# Mutating a minibinder against D,D-heptose 1,7-bisphosphate phosphatase

The target is D,D-heptose 1,7-bisphosphate phosphatase from Bacteroidota.

Target sequence: MSNLPVIDKNWTLFLDRDGVINVEKKEEYILNWDEFQFLPGVLEALHMLNAAFGKIVIVTNQKCIGKGLLTVAGLNTIHNNMLNIIEENGGRINKIYFCPDLADDSPNRKPQPGMAFQAKNDFPDINFSKSIMIGNKLSDMAFAKNACMYSIFVATTNPETPFPHPLIDARFNDLIDAAKALTKA

Starting binder sequence: DDDDDDDDDDDDDDKEKAKEKLEQHLMFLFLPMEFFEELLEEYQEVQDDDDDEESEEEKARIEERMERALDFMFQAIEKIMKLAAKIAQ

The two are predicted to dock like this:
């Protein structure tokens, strides 16, 4: 039973990266392109979502940069390779926002909504009440609520997460299941 | 409070980097303020239109969003105050 909003080109999609787009490395970081693996169905999902949403952005916590384990240039290399494959498969990501900070309470670090405000600054037509955040952690769901968005949880890495939950407006197994539900006529 | 871990960051000991961080946090004060103003305009429109049950529920949703914007602004102010104290030192 889904209480999903009806999506059109006035809607903005915010996506986590790890555990939504790519396989999440538990207890470790993705530090190079060879470690990056798309989750099943993600490229098809992004194609479907590109047809429905006006803007699609990624918001990702990347504490590994603050720890000195990965440079911004290294992250850009990973992201450029990712974006090339997404585009080859008919998807589109308008911009990627990341938080390099070590501090857990950084305004840019999810669940704080700083990256949502960065996106609104870049794309002034973004309307948070017409925005969806898709993530795989309760911190992603709290980010959505702190930024006043609709929150979708995907059970890729944390299937034990309770539902219903005050922070979760809808739950799916993965991004492709969410995309199918969001793009039904 | 884990805010002290941020203050131990090597970047926070440099006054010039603290000034750059201060400018970044000012953005996180002013952008939510603009969002709050948008929400206030929306709230006034709902207030002026109708006073039925759906209008009261919509007002409550807008109030919650305004409250969340304020909470983020206060957190930004807290960070700004810490950075300002570091620079003045």
């Amino acid at each position: 039973m889904s209480n999903l909003p009806v999506i059109d080109k006035n809607w903005t999609l915010f996506l986590d990266r790890d555990g939504v787009i790519n396989v999440e490395k538990k207890e470790e970081y993705i530090l190079n392109w060879d470690e990056f693996q798309f989750l099943p169905g993600v490229l098809e999902a992004l194609h479907m979502l590109n047809a429905a949403f006006g803007k699609i952005v990624i918001v990702t916590n990347q504490k590994c940069i603050g720890k000195g384990l990965l440079t911004v240039a290294g992250l850009n290399t990973i992201h450029n390779n990712m974006l090339n494959i997404i585009e080859e498969n008919g998807g589109r990501i308008n911009k990627i926002y990341f938080c390099p900070d070590l501090a857990d309470d950084s305004p840019n670090r999810k669940p704080q909504p700083g990256m949502a405000f960065q996106a609104k600054n870049d794309f002034p037509d973004i309307n948070f009440s017409k925005s969806i955040m898709i993530g795989n952690k309760l911190s992603d769901m709290a980010f959505a609520k702190n930024a006043c968005m609709y929150s979708i949880f995907v059970a890729t890495t944390n299937p034990e997460t309770p539902f219903p939950h005050p922070l979760i407006d809808a739950r799916f197994n993965d991004l492709i299941d969410a995309a199918k539900a969001l793009t039904k006529a | 409070d884990d805010d002290d871990d941020d203050d131990d960051d090597d970047d926070d000991d440099d006054k010039e980097k603290a000034k750059e961080k201060l400018e970044q946090h000012l953005m996180f004060l002013f952008l939510p303020m603009e969002f709050f103003e948008e929400l206030l305009e929306e709230y006034q429109e709902v207030q002026d239109d109708d006073d039925d049950e759906e209008s009261e529920e919509e007002k409550a949703r807008i109030e919650e969003r305004m409250e969340r914007a304020l909470d983020f602004m206060f957190q930004a102010i807290e960070k700004i105050m810490k950075l300002a104290a570091k620079i003045a030192q």

All structures and binding effects described here are computed predictions, not measurements.

## D6M + H25L + F72S

With D6M + H25L + F72S, the modelled interface deteriorates, and no reliable pose emerges. In the starting binder, loop residue D6 makes no steady contact, H25 (helix 1) rests on target P107, and F72 (helix 2) covers target P107, P113 and F117. Removing that phenyl ring may cost nonpolar packing, though the mutations cannot be separated. The starting design remains the template, the best design so far, on which each variant is built.

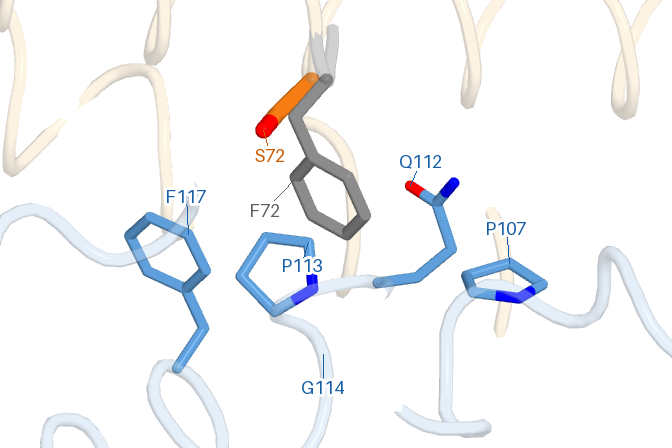
F72S overlaid on the earlier pose near target P107, P113 and F117, with old side chains gray, new ones orange and target residues blue. The close-ups each come from a single predicted structure, whose polar contacts are dashed; some don't hold up in repeat predictions, and the text doesn't count them.

## R65D

R65D is predicted to be beneficial and enters the template. On helix 2, arginine touches target loop residues S129 and C148, whereas aspartate touches only C148. Binder R68 also loses its hydrogen bond to target N146. These losses do not explain the gain.

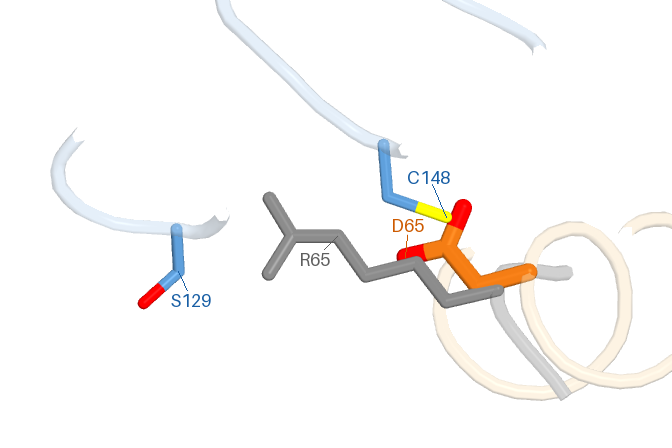
R65D beside target S129 and C148.

## H25F

H25F is predicted to be strongly deleterious and is discarded. Histidine packs against target P107, but the phenylalanine variant cannot be placed with confidence. Phenylalanine generally packs well on proline, so the cause is unclear.

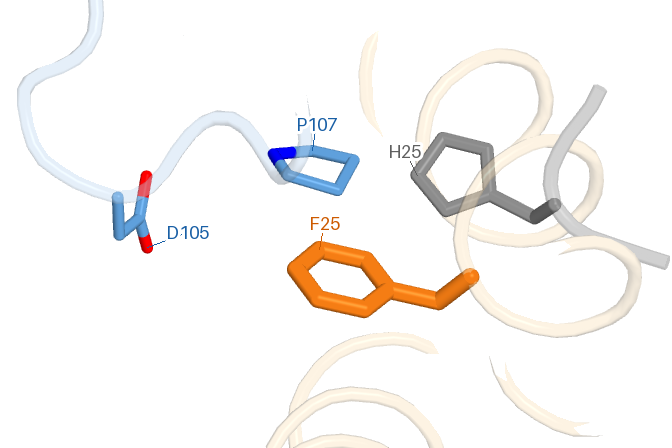
H25F near target D105 and P107.

## M27T + F72H

M27T + F72H is predicted to bind more weakly, with an uncertain pose, and the template stands. Binder M27, on helix 1, only grazes target N121. The likelier liability is a polar histidine where F72 meets target prolines and F117, although neither mutation is isolated.

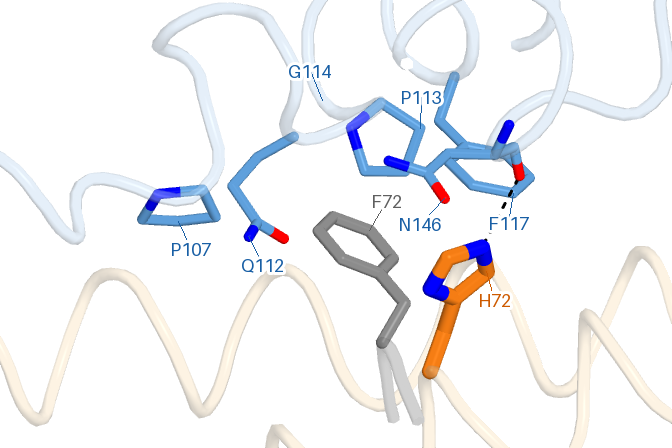
F72H near target P107, P113 and F117.

## L31Y + R68K + F72M

The modelled interaction gets weaker with L31Y + R68K + F72M, and none is kept. In the template, L31 (helix 1) contacts target F117 and N121, while R68 (helix 2) hydrogen-bonds to the backbone of target K145. Lysine preserves R68's charge and methionine preserves F72's hydrophobicity, but both change shape. Without a dependable pose, the cause stays open.

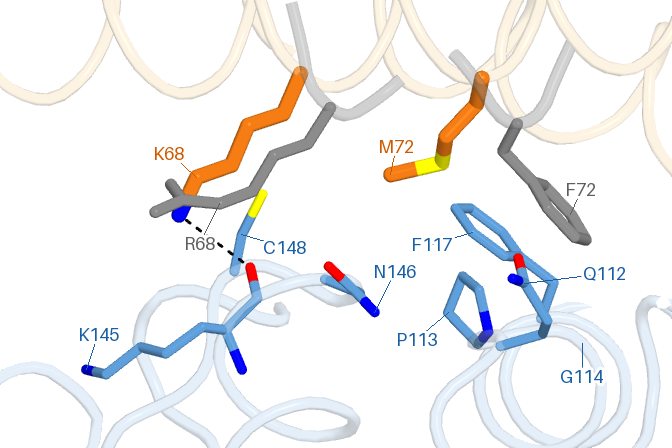
F72M and R68K near target P113, F117, K145 and N146.

## E20Y

E20Y is predicted to be harmful and is dropped. Neither side chain at this helix 1 position makes steady contact with the target. Elsewhere, binder L31 loses target N121, F72 loses target P107, and R68 loses its bond to the target K145 backbone, suggesting an indirect effect.

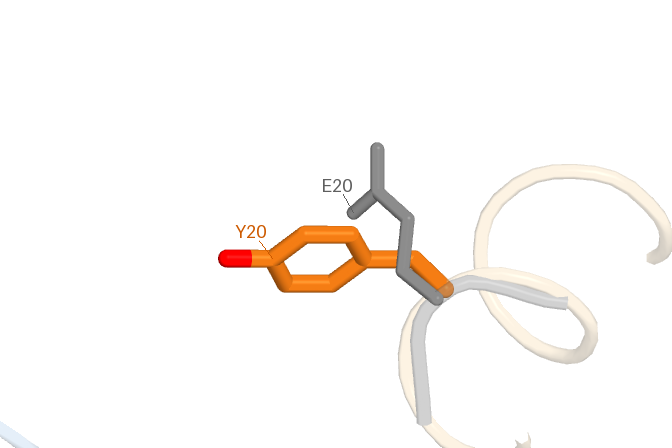
E20Y with the old binder overlaid on the new pose and no target residue close enough to draw.

## M27L + E38K

M27L + E38K makes the modelled interface deteriorate, so the template is unchanged. Leucine packs against target N121, and binder Q24 and F28 gain contacts with target N108 and F117, respectively. However, E38 on helix 1 lies near target K120, and its replacement makes no steady contact. Repulsion between the lysines may outweigh the added packing.

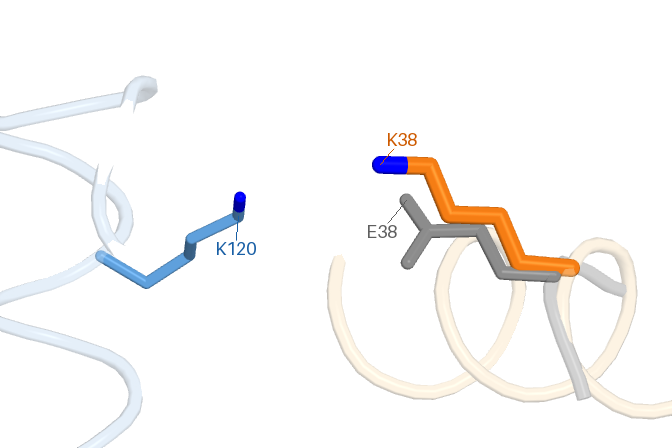
E38K near target K120.

## M27A + D65E

M27A + D65E is predicted to bind much more weakly and is set aside. Alanine shortens a side chain that scarcely reaches target N121, and glutamate lengthens the one against target C148. No trustworthy pose results, and these modest contacts do not explain so large a loss.

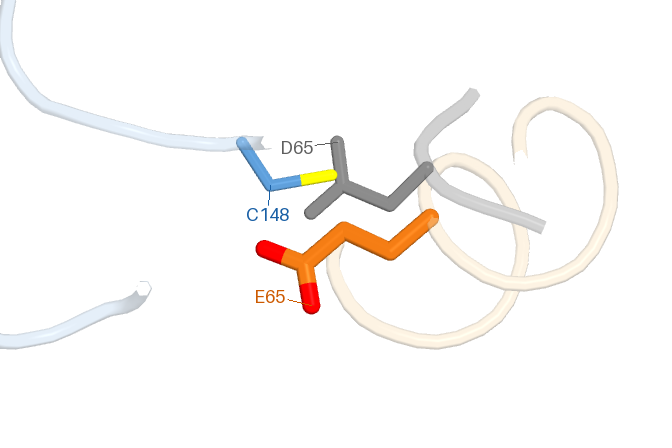
D65E beside target C148.

## L31Y + P32L

With L31Y + P32L, the modelled interface improves greatly, and the pair joins the template. Tyrosine keeps leucine's contacts with F117 and N121 on a target helix and adds Q118. L32 packs on target F117 as proline did, but can donate a backbone hydrogen bond, which may steady helix 1.

The pose shifts: binder F28 trades target N108 and Q118 for P113 and F117, Q24 hydrogen-bonds to target D101, and R68 stops packing on target K145. Better coverage of the nonpolar patch is a plausible explanation, though neither mutation can claim it alone.

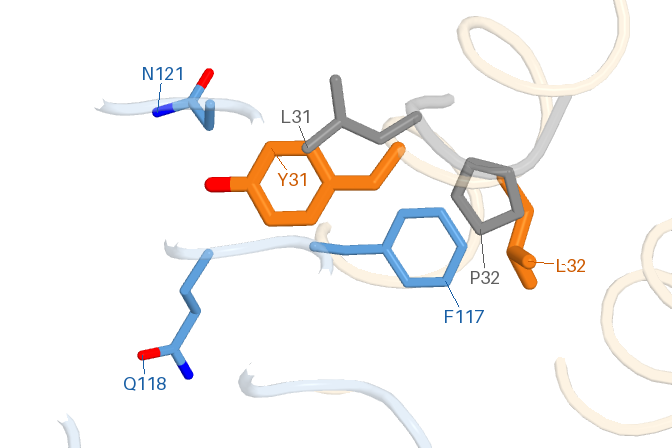
L31Y and P32L against target F117, Q118 and N121.

## D5Q + E20Y + R68I

D5Q + E20Y + R68I is predicted to bind more tightly and becomes the template. Binder loop position 5 makes no steady contact either way. Y20 now packs against target loop residue D101 and hydrogen-bonds to it, an acid that glutamate would tend to repel. I68 keeps a nonpolar contact with target C148 but gives up N146 and the K145 backbone bond.

Earlier, E20Y alone was predicted to be harmful. The shifted pose may bring D101 within reach, but the accompanying mutations could also account for the gain.

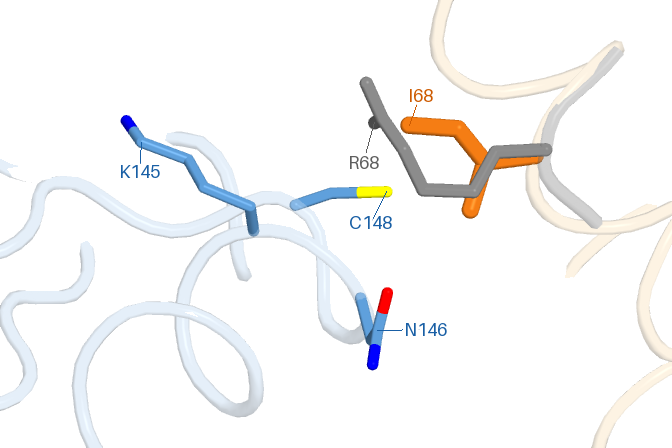
R68I near target K145, N146 and C148.

## H25F + D51S + E57A

H25F + D51S + E57A is predicted to be neutral and is not adopted. F25 packs on target P107 as histidine does, and binder K21 gains a salt bridge to target D105. Binder positions 51 (loop) and 57 (helix 2) make no steady contact before or after. The earlier penalty for H25F evidently depends on context.

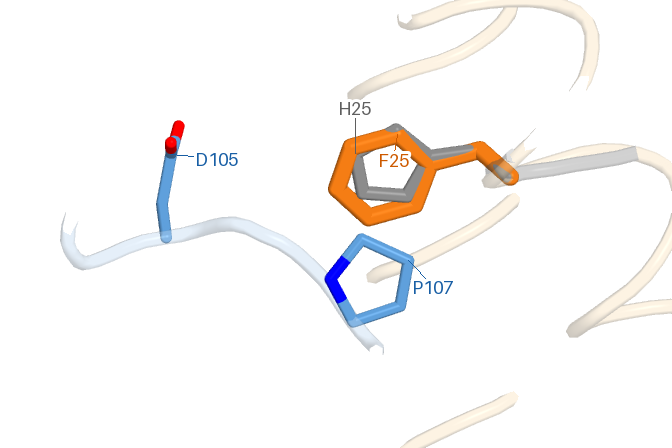
H25F beside target D105 and P107.

## Y20K + Q24V + E38Q

The modelled interaction gets much weaker with Y20K + Q24V + E38Q, which is rejected. K20 loses tyrosine's hold on target D101 despite its complementary charge. On the same helix, V24 still touches target P107 but cannot make glutamine's hydrogen bond to target N108. Q38 replaces a salt bridge to target K120 with a hydrogen bond. The pose shifts and Y31 loses target Q118, so several losses probably add up.

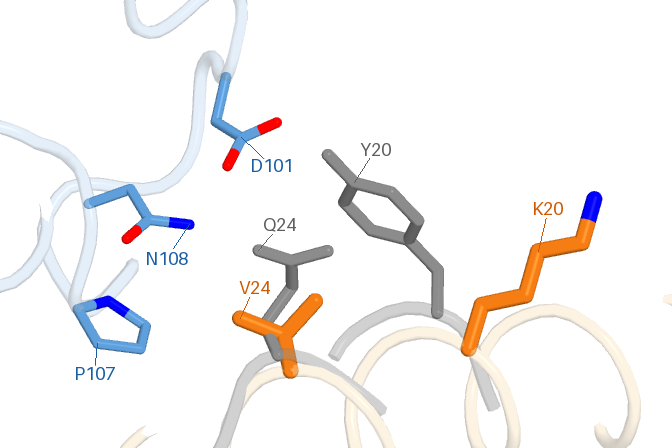
Q24V and Y20K near target D101, P107 and N108.

## H25F + D49K + E78A

H25F + D49K + E78A is predicted to be harmless but brings no gain, so the template stays. Again F25 rests on target P107 and binder K21 pairs with target D105. Binder positions 49 (helix 1) and 78 (helix 2) have no steady target contacts, which may explain why their charges can change.

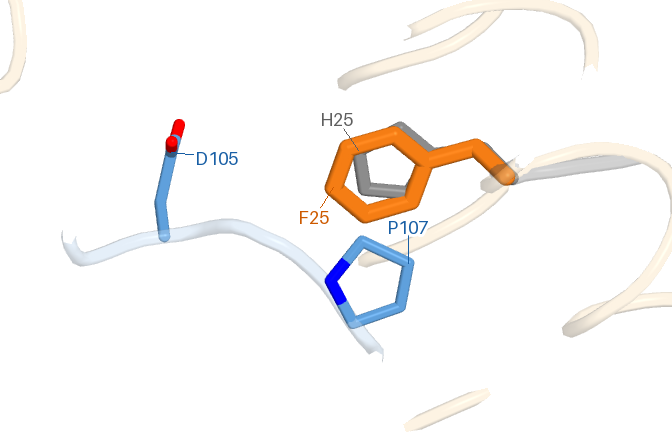
H25F next to target D105 and P107.

## F72T

F72T is predicted to be very harmful and is not retained. Phenylalanine now packs against target P113 and N146, whereas threonine makes no steady contact. The pose moves, and binder Y31 loses target Q118. This isolated mutation suggests that the ring helps seat the binder, consistent with the predicted losses in variants carrying serine, histidine or methionine here.

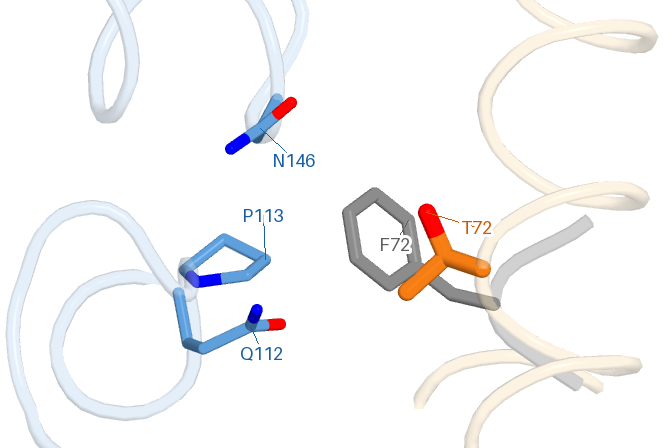
F72T near target Q112, P113 and N146.

## Y31D + L32F + R61Q

Under Y31D + L32F + R61Q, the modelled interface deteriorates sharply, with no reliable pose, and the template holds. Binder Y31 and L32 both pack on target F117, while R61 (helix 2) only brushes target S129. A charge against F117 may be costly, and a bulkier neighbor may crowd it.

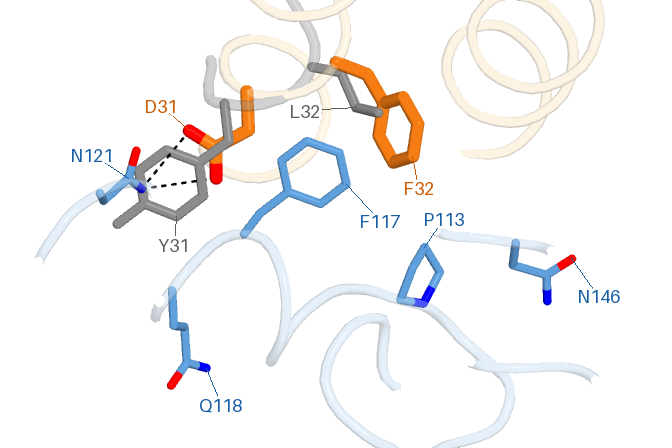
Y31D and L32F near target F117, Q118 and N121.

## H25W + Y31N + F35K

H25W + Y31N + F35K is predicted to bind far more weakly and is discarded. W25 keeps target P107, but N31 retains only target F117, losing Q118 and N121. On helix 1, F35 spans target F117, F128 and C148; lysine loses F117. The pose shifts, and Y20 stops packing on target D101. Replacing both rings with polar groups probably leaves the hydrophobic surface poorly covered.

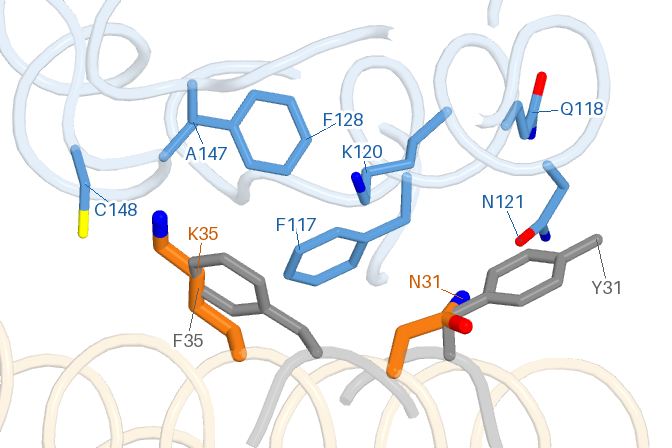
F35K and Y31N near target F117, N121, F128 and C148.

## Y31F + F35R

Y31F + F35R is predicted to be deleterious and is not kept. Lacking tyrosine's hydroxyl, F31 holds target F117 and N121 but loses Q118. R35 reaches target F117 and F128 but loses C148, and brings charge to a nonpolar site. Either mutation could be responsible.

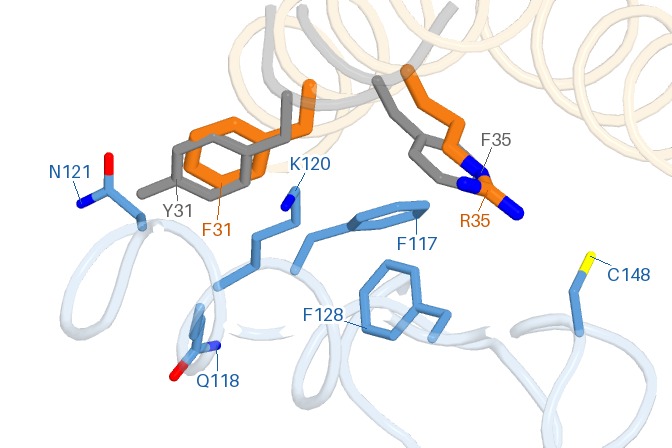
F35R and Y31F near target F117, Q118, F128 and C148.

## The final design

The best design carries D5Q + E20Y + L31Y + P32L + R65D + R68I. It has a confidently modelled interface and is predicted to bind much more tightly than the starting binder.

Final sequence: DDDDQDDDDDDDDDKEKAKYKLEQHLMFLFYLMEFFEELLEEYQEVQDDDDDEESEEEKARIEEDMEIALDFMFQAIEKIMKLAAKIAQ

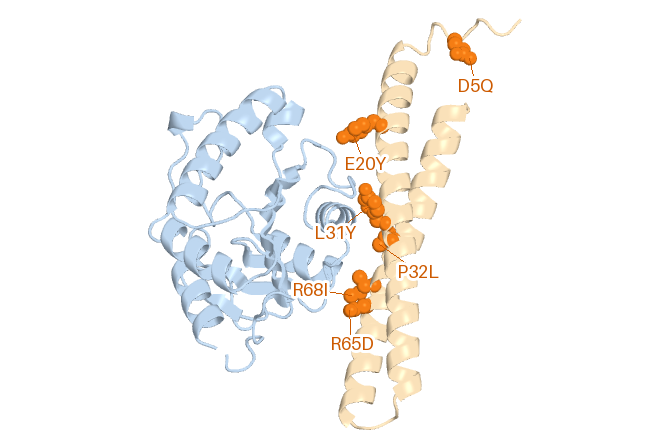
The final complex, with the target pale blue, the binder pale orange and side chains that differ from the start as orange spheres.

## What the target wants from a binder

The predictions favor aromatic and aliphatic side chains around target F117. Binder F28, Y31, L32 and F35 all meet it, with Y31 extending to target Q118 and N121 and F35 to target F128 and C148. On helix 2, they favor phenylalanine at 72 against target P113, and the compact D65 and I68 beside target C148.

Around this core, the favored design pairs binder Y20 with target D101, Q24 with target N108, acidic E38 with target K120, and basic K79 with target D105. Position 25 accepts histidine or, on the later template, phenylalanine against target P107.

The predictions argue against replacing F72, putting small polar residues at 31 or positive charge at 35 or 38, and stripping away the peripheral hydrogen bonds. Most of these preferences come from combined mutations, and they may change when the pose does.